Mutations in an antibody Fv designed against a Halostella DUF7344 protein

The target was a DUF7344 domain-containing protein from Halostella.

Target sequence: MTVTVGDPNDVFCALSDARRRHVLYYLLEHDDASLDELADVISGWLTVGRGMTTTPHRRNRIRTDLHHVHLPMLADFGFLEYDWESHHVELRDLSDEIHKLLDESLSVERARTTETPSPLRSQGG

Starting Fv, with heavy (H:) and light (L:) chains each numbered sequentially: VH: DVQLQESGPGLVKPSQSLSLTCSVTGYSITSAPQWSWIRQFPGNKLEWMGYIFIDGETYFNPSLKSRFSITRDTSKNQFFLKLNSVTTEDTATYYCTRLDAKQQGFDFWGQGTSVTVSS VL: DIQLTQTTSSLSASLGDRVTISCRASQDIDFNLNWYQQKPDGTVKLLIYYAFFLHSGVPSRFTASGSGRDYSLAISNLEQEDIATYFCQQSYYNRYTFGGGTKLEIK

In silico complex, binder last:
Amino acid sequence: MTVTVGDPNDVFCALSDARRRHVLYYLLEHDDASLDELADVISGWLTVGRGMTTTPHRRNRIRTDLHHVHLPMLADFGFLEYDWESHHVELRDLSDEIHKLLDESLSVERARTTETPSPLRSQGG
Amino acid sequence: DVQLQESGPGLVKPSQSLSLTCSVTGYSITSAPQWSWIRQFPGNKLEWMGYIFIDGETYFNPSLKSRFSITRDTSKNQFFLKLNSVTTEDTATYYCTRLDAKQQGFDFWGQGTSVTVSS
Amino acid sequence: DIQLTQTTSSLSASLGDRVTISCRASQDIDFNLNWYQQKPDGTVKLLIYYAFFLHSGVPSRFTASGSGRDYSLAISNLEQEDIATYFCQQSYYNRYTFGGGTKLEIK
């Protein structure tokens, strides 16, 4: 049975957290992943995007949060399937609206992480 | 309707072990990702103690160190806490709770059971 | 660990009033903040999840807002049944933490 994401509140909850967004961005490109691959994805994002050192302890916490919280949550919303025994994750078929929203969200994220702060902007009015 | 009910002794002597049972009705404990114990100290401070995940893994508040464990019996639809080597600082009201995956919130709580640690 | 501070420990108001309860996190928590009501008999109910959304069965006179570190719960048209202690709780990390609570009393 295919479950689709239709409730705007569910979409907001799913996308409100950067960790969940980066899980979805990865799956949009790769369709599936293991829990350990996603832990590496989030660890990499924290290192490069946030300037945070990823220690073995921090990576273990990221993996635990994904396993116990984020992947079950995203599965319950209908974004992905998560087999908690095999640790296999697979993106579900998403509506065109959700795909477009995720693509736009990713575009905004990339613009923010590559943007050089402007010293001053001139604005009319 | 989902209901949670704590049971166990209300009085425990220092250095002994505290054991509590959470009985769940109206919902299978294998259908939610997390089942937690939360306690409330005199003075209202709430402390999350730990959870058991759907696969049987547990995750505990470091403040409890190695004194704390959570187990379950899926055939009875129950989960349990055990807290070893209790002191008077473990005097609290103990709640069992369910974490809802979509809301990431504790949406059902037991009534709470008062536990006093006293000689 | 993420600390949550509810600077107001006790609040008095009259029936029909609007009250606001604040919660500040020690870091940005990206809307991962919930609100709970604890009645005097100890009964605890989830009111608000994800900083904004009403849990099923919660009256619409409860509203909430916030972002980053700063969050608030508002109760409009205060009723007698709203006498309770209100707690915020973060779910940004699965080492869940709670605010110290704000006790609401009716004058």
């Amino acid at each position: 049975m295919t479950v689709t994401v239709g409730d705007p509140n569910d979409v907001f909850c799913a996308l409100s957290d950067a960790r969940r967004r980066h899980v979805l961005y990865y799956l949009l490109e790769h369709d599936d992943a293991s829990l350990d691959e996603l832990a590496d994805v989030i660890s990499g994002w924290l290192t490069v995007g946030r300037g945070m050192t990823t220690t073995p302890h921090r990576r273990n916490r990221i993996r635990t949060d994904l396993h116990h919280v984020h992947l079950p949550m995203l599965a319950d919303f209908g974004f992905l399937e998560y087999d908690w025994e095999s640790h296999h994750v697979e993106l579900r078929d998403l509506s065109d609206e959700i795909h477009k929203l995720l693509d736009e969200s990713l575009s905004v994220e990339r613009a923010r992480t590559t943007e050089t702060p402007s010293p001053l902007r001139s604005q009319g009015g | 309707d989902v209901q949670l009910q704590e049971s166990g002794p209300g009085l425990v002597k220092p250095s002994q072990s505290l054991s509590l049972t959470c009985s769940v009705t109206g919902y299978s404990i294998t259908s939610a990702p997390q089942w937690s114990w939360i306690r409330q100290f005199p003075g209202n401070k709430l402390e999350w103690m730990g959870y058991i995940f759907i696969d049987g893994e547990t995750y505990f508040n470091p403040s409890l160190k190695s004194r704390f464990s959570i187990t379950r019996d899926t055939s009875k639809n129950q989960f349990f806490l055990k807290l070893n080597s209790v002191t008077t600082e473990d005097t609290a009201t103990y709640y069992c709770t369910r974490l809802d995956a979509k809301q990431q919130g504790f949406d059902f709580w037991g009534q709470g059971t008062s536990v006093t640690v006293s000689s | 660990d993420i600390q949550l501070t509810q600077t107001t420990s006790s609040l008095s108001a009259s029936l029909g009033d609007r009250v606001t309860i604040s919660c500040r996190a020690s870091q940005d928590i990206d809307f991962n903040l919930n609100w709970y009501q604890q009645k005097p008999d100890g009964t605890v109910k989830l009111l608000i999840y994800y900083a904004f959304f009403l849990h099923s069965g919660v009256p619409s006179r409860f509203t909430a807002s916030g972002s980053g570190r700063d969050y608030s719960l508002a109760i409009s048209n205060l009723e007698q049944e709203d006498i309770a202690t209100y707690f915020c709780q973060q779910s940004y990390y699965n080492r869940y933490t709670f605010g110290g609570g704000t006790k609401l009393e009716i004058k």

All structures and outcomes described here were computed, and none was measured.

Round 1 introduced H:Gln34Arg/L:Tyr50Phe. H:Gln34, in CDR-H1, had hydrogen-bonded to the backbone of target His68, while L:Tyr50, in CDR-L2, lay against Cys13 and Met73 and hydrogen-bonded to Arg20. The prediction was a gain in affinity, and the pair entered the working design. The arginine kept the backbone bond, and the phenylalanine settled against Cys13 and Ser16. Losing the hydroxyl may have let the ring sit better, although neither mutation was tested alone.

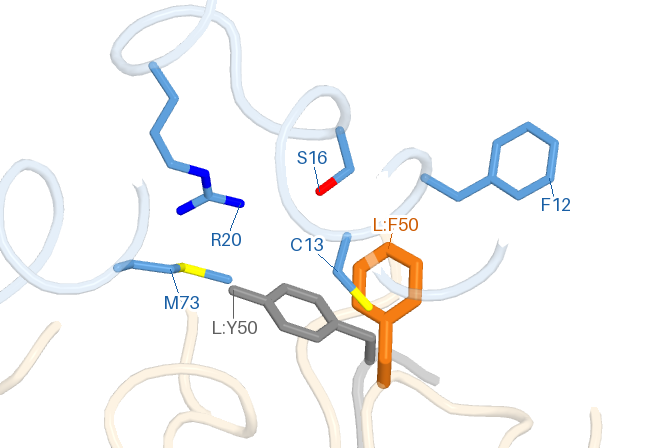
L:Tyr50Phe, with the old side chain gray, the new one orange, and target Phe12, Cys13, Ser16, Arg20 and Met73 blue. In every panel, a dashed line is a polar contact in that particular model; a bond that most other predictions lack is treated as absent in the text.

Round 2 tested L:Gln27Asp/L:Tyr92Glu. L:Gln27, in CDR-L1, had no lasting contact, and the backbone of L:Tyr92, in CDR-L3, bonded to target Arg19. Compared with the working design, the variant was predicted to bind more tightly, and both mutations were carried forward. Neither acidic residue made a persistent contact, so the contacts did not explain the gain.

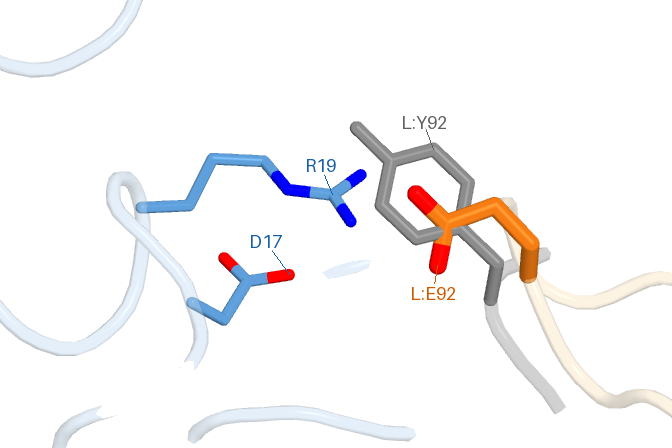
L:Tyr92Glu beside target Asp17 and Arg19.

Round 3 tried H:Asp55Asn/L:Phe50Met. H:Asp55, in CDR-H2, hydrogen-bonded to target His67 and touched Trp84, while L:Phe50 now covered Phe12, Cys13 and Ser16. The pair lowered predicted affinity sharply and was discarded. The asparagine lost the His67 bond, which H:Glu57 took up, and the methionine reached only Cys13. A flexible chain probably covered this helical surface less well than a flat ring.

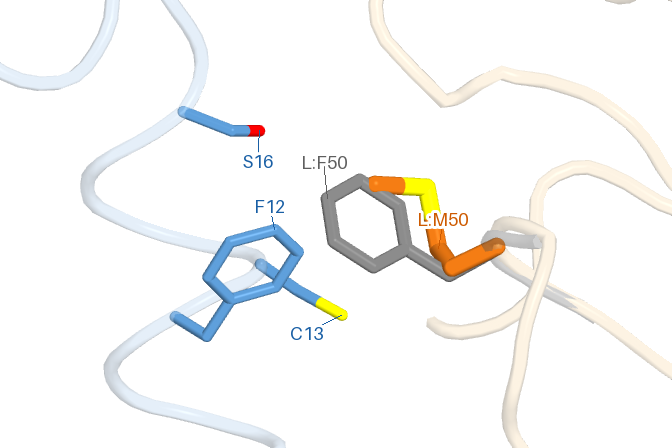
L:Phe50Met beside target Phe12, Cys13 and Ser16.

Round 4 brought H:Lys102Leu/L:Phe53Ile. H:Lys102, in CDR-H3, formed a salt bridge with target Asp10 and lay along Asp76 and Phe77, while L:Phe53, in CDR-L2, touched Asn9 and Cys13. Modelled binding was severely impaired, and the working design stood. The leucine only grazed the target, the isoleucine lost Cys13, and H:Asp100 sat close to Asp76. Removing a positive charge among these carboxylates was a likely cost.

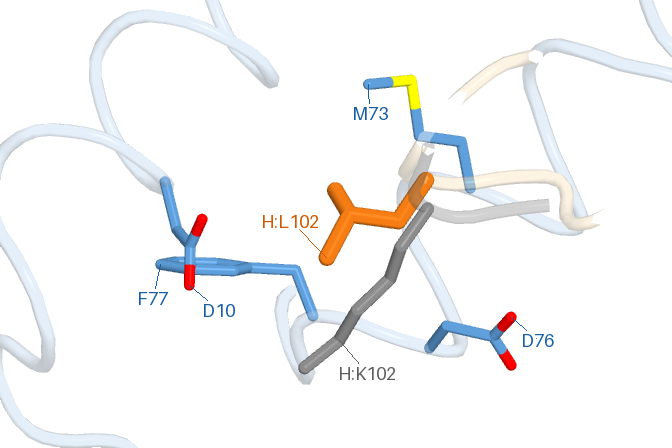
H:Lys102Leu with target Asp10, Met73, Asp76 and Phe77.

Round 5 combined H:Phe53Ile/L:Phe53Tyr. H:Phe53, in CDR-H2, rested on target His67, His68 and Pro72, and L:Phe53 on Asn9 and Cys13. Predicted engagement fell greatly, and neither mutation was kept. The pose shifted, leaving the isoleucine against Trp84 and the tyrosine on Asn9 alone, while the bonds from H:Asp55 to His67 and H:Glu57 to His68 disappeared. The heavy-chain ring may have held its loop in register.

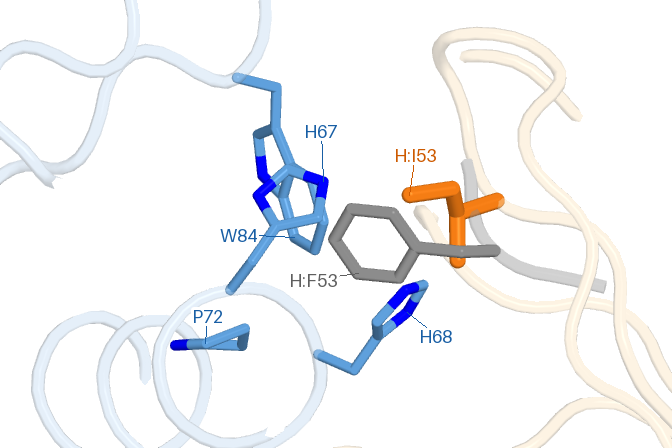
H:Phe53Ile with target His67, His68, Pro72 and Trp84.

Round 6 examined H:Phe53Leu/H:Gln104Tyr, replacing the ring on target His67, His68 and Pro72 and a CDR-H3 glutamine that touched Met73. Binding was estimated to be much diminished, and the pair was dropped. The leucine kept both histidines but exchanged Pro72 for Trp84, and the tyrosine added Val69. Hydrophobicity alone seemed insufficient at H:53, though the bulkier residue at H:104 could also have been responsible.

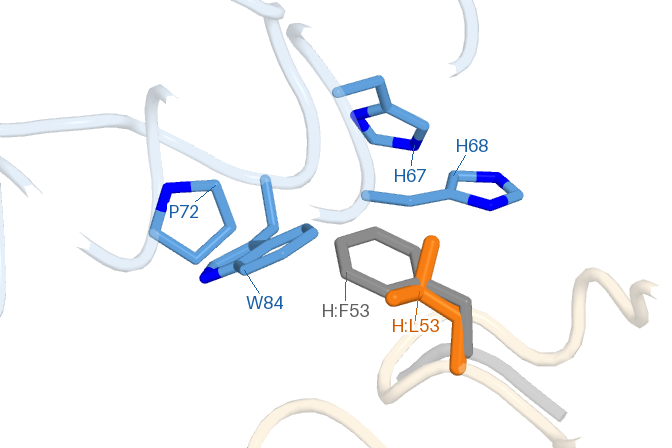
H:Phe53Leu with target His67, His68, Pro72 and Trp84.

Round 7 introduced L:Phe50Gln/L:Asn94Asp. L:Phe50 covered target Phe12, Cys13 and Ser16, and L:Asn94, in CDR-L3, touched Val69. A large loss of affinity was predicted, leaving the working design unchanged. The glutamine retained only Cys13. The aspartate formed a salt bridge with Arg61 but also approached Asp65, so repulsion may have offset the attraction.

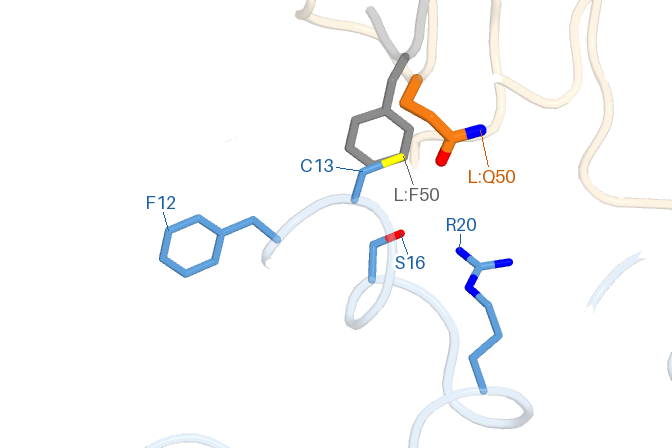
L:Phe50Gln with target Phe12, Cys13, Ser16 and Arg20.

Round 8 tested H:Ile54His/L:Phe50Trp. H:Ile54, in CDR-H2, leaned on target Trp84, and L:Phe50 on Phe12, Cys13 and Ser16. The variant was computed to bind far more loosely and was set aside. The histidine still met Trp84, but the tryptophan lay on Cys13 and Met73, much as the original tyrosine had. This suggested that ring size and shape mattered at L:50, beyond aromatic character.

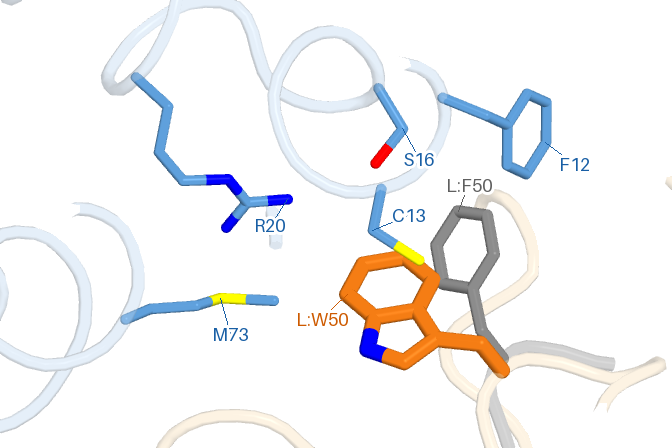
L:Phe50Trp with target Phe12, Cys13, Ser16, Arg20 and Met73.

Round 9 tried H:Phe53Thr/L:Asn94Lys, altering the contacts with target His67, His68 and Pro72 and with Val69, respectively. Predicted affinity dropped steeply, and the pair was rejected. No reliable pose emerged, so new contacts could not be assigned. Threonine was plausibly too small to replace the ring.

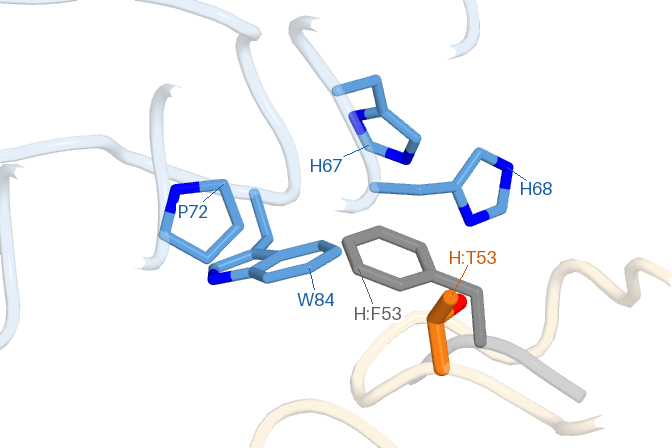
H:Phe53Thr with target His67, His68, Pro72 and Trp84.

Round 10 combined H:Tyr51His/H:Lys102Tyr. H:Tyr51, in CDR-H2, both lay against and hydrogen-bonded to target His68, while H:Lys102 paired with Asp10. The mutations badly impaired modelled binding and were not retained. The complex could not be placed with confidence. The shorter histidine might have failed to reach His68, and tyrosine could not supply the lysine's charge.

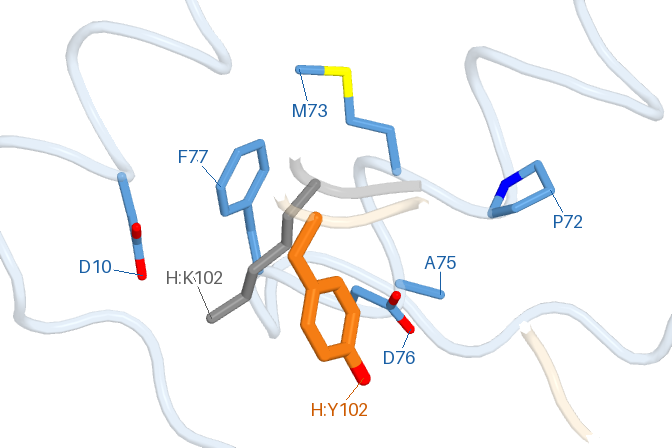
H:Lys102Tyr laid onto the working design's pose, near target Asp10, Asp76 and Phe77.

Round 11 brought H:Arg34Val/H:Phe53His. H:Arg34 bonded to the backbone of target His68, and H:Phe53 lay over His67, His68 and Pro72. Predicted engagement was greatly reduced, so the working design remained. The pose was again uncertain. Valine has no side-chain donor and histidine is smaller and more polar than phenylalanine, so either could have loosened the hold around His68.

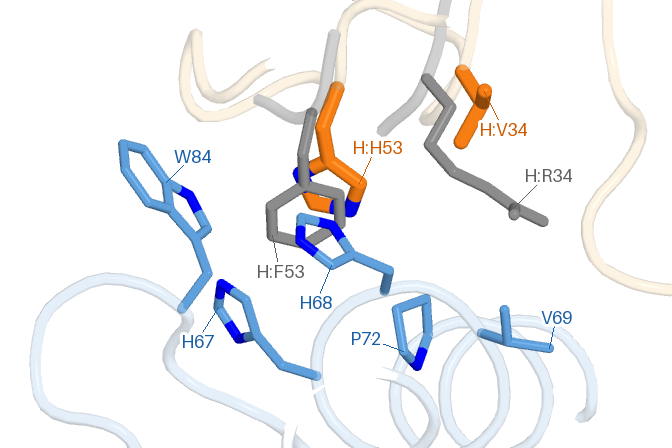
H:Phe53His and H:Arg34Val near target His67, His68, Val69 and Pro72.

Round 12 examined L:Asn94His/L:Arg95Tyr in CDR-L3. L:Asn94 touched target Val69, and L:Arg95 sat near the like-charged Arg61. Binding was estimated to be diminished, and the pair was left out. The histidine kept Val69, added Thr64 and hydrogen-bonded to Asp65, while the tyrosine made no lasting contact. These apparently favorable changes did not account for the loss.

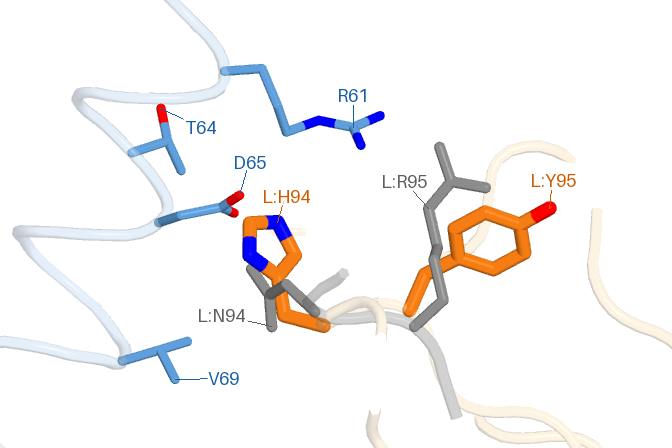
L:Asn94His and L:Arg95Tyr with target Arg61, Thr64, Asp65 and Val69.

Round 13 introduced H:Phe53Tyr/H:Asp55Ser. The phenylalanine covered target His67, His68 and Pro72, and the aspartate bonded to His67 and touched Trp84. The prediction was a large loss of affinity, and both were discarded. The binder moved, placing the tyrosine on Trp84 and the serine marginally against Glu85, and H:Arg34 and H:Glu57 lost their bonds to His68. The added hydroxyl or the missing carboxylate may have dislodged the loop.

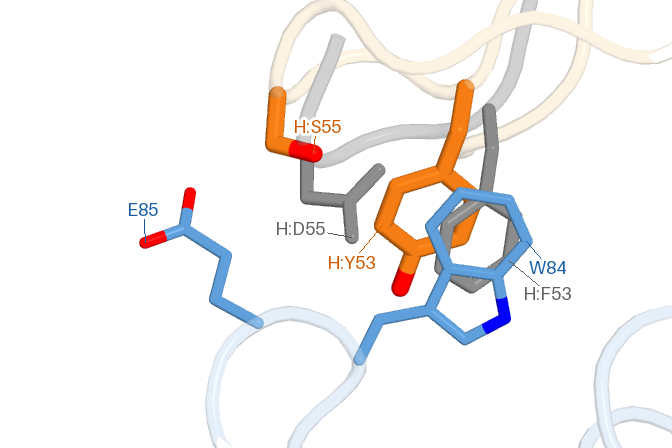
H:Phe53Tyr and H:Asp55Ser near target Trp84 and Glu85, with the old binder laid onto the new pose.

Round 14 tested H:Gln104Phe/L:Tyr93Arg. H:Gln104 touched target Met73, while L:Tyr93, in CDR-L3, bonded through its own backbone to Arg61 and also to the backbone of Gln123. Looser binding was predicted, and the pair was not adopted. The phenylalanine spread across Arg20, Val69 and Met73, but H:Ala101 left Pro72, and the arginine kept only the Arg61 bond. The extra packing apparently did not repay those losses.

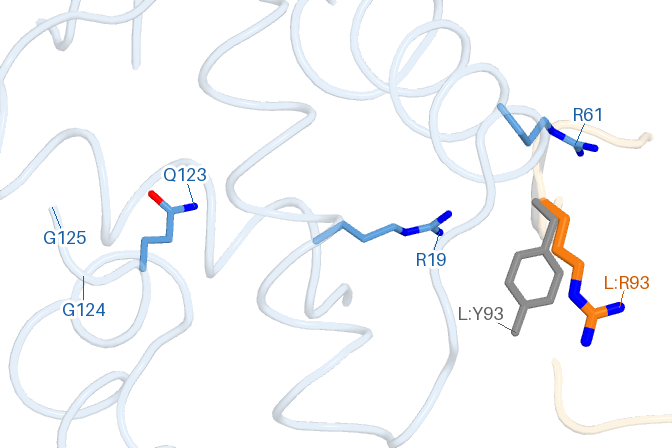
L:Tyr93Arg with target Arg19, Arg61 and Gln123.

Round 15 tried H:Phe53Thr/H:Lys102Val, replacing the ring on target His67, His68 and Pro72 and the lysine paired with Asp10. The pair lowered predicted affinity drastically and was rejected. No dependable pose was found, perhaps because short, branched side chains could neither cover the histidines nor reach the aspartate.

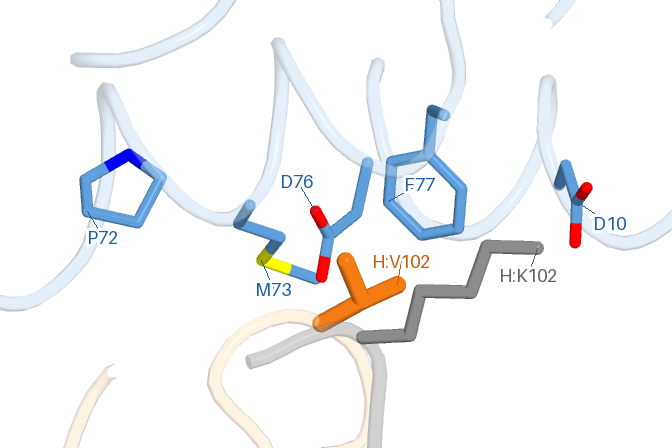
H:Lys102Val laid onto the working design's pose, near target Asp10, Asp76 and Phe77.

Round 16 combined H:Lys102Leu/L:Asp27Gln. H:Lys102 engaged target Asp10, Asp76 and Phe77, whereas L:Asp27 had no persistent partner. Modelled binding was strongly impaired, and the working design stood. The leucine kept Asp76 and Phe77 without the salt bridge, the restored glutamine found no partner, and L:Phe53 lost Cys13. As with the other uncharged replacements at H:102, the missing charge was the likeliest cause.

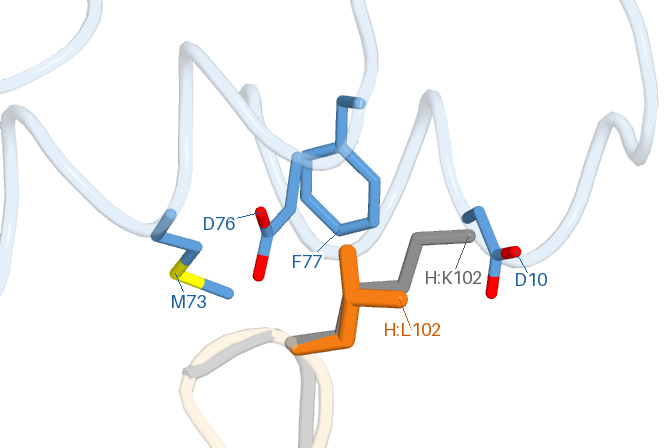
H:Lys102Leu with target Asp10, Met73, Asp76 and Phe77.

The best design overall was that of round 2, carrying H:Gln34Arg/L:Gln27Asp/L:Tyr50Phe/L:Tyr92Glu. It had a confidently modelled interface and was predicted to bind far better than the starting Fv.

Final sequence: VH: DVQLQESGPGLVKPSQSLSLTCSVTGYSITSAPRWSWIRQFPGNKLEWMGYIFIDGETYFNPSLKSRFSITRDTSKNQFFLKLNSVTTEDTATYYCTRLDAKQQGFDFWGQGTSVTVSS VL: DIQLTQTTSSLSASLGDRVTISCRASDDIDFNLNWYQQKPDGTVKLLIYFAFFLHSGVPSRFTASGSGRDYSLAISNLEQEDIATYFCQQSEYNRYTFGGGTKLEIK

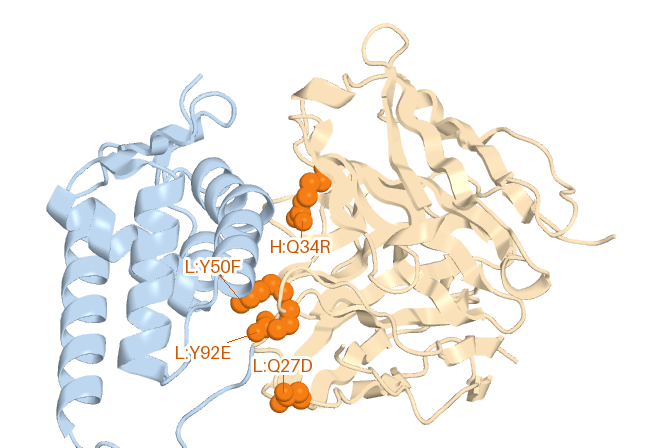
The final complex, with the target pale blue, the binder pale orange and the side chains that differ from the start as orange spheres.

The predictions favored phenylalanine at H:53, over target His67, His68 and Pro72, surrounded by hydrogen-bonding partners for the histidines: H:Arg34, H:Tyr51, H:Asp55 and H:Glu57. They also favored lysine at H:102, offering a charge to Asp10 and an aliphatic stem to Phe77, and phenylalanines at L:50 and L:53 on the helix bearing Cys13. Acidic residues at L:27 and L:92 were favored together, for no evident structural reason.

The changes to avoid, on these predictions, were replacing those phenylalanines, even with other aromatics, removing the charge at H:55 or H:102, and placing a large ring at H:104. New contacts from L:94 did not rescue any variant. Because mutations always came in pairs, these preferences remained inferences, best supported at H:53, H:102 and L:50, where the working design's residue prevailed over several different replacements.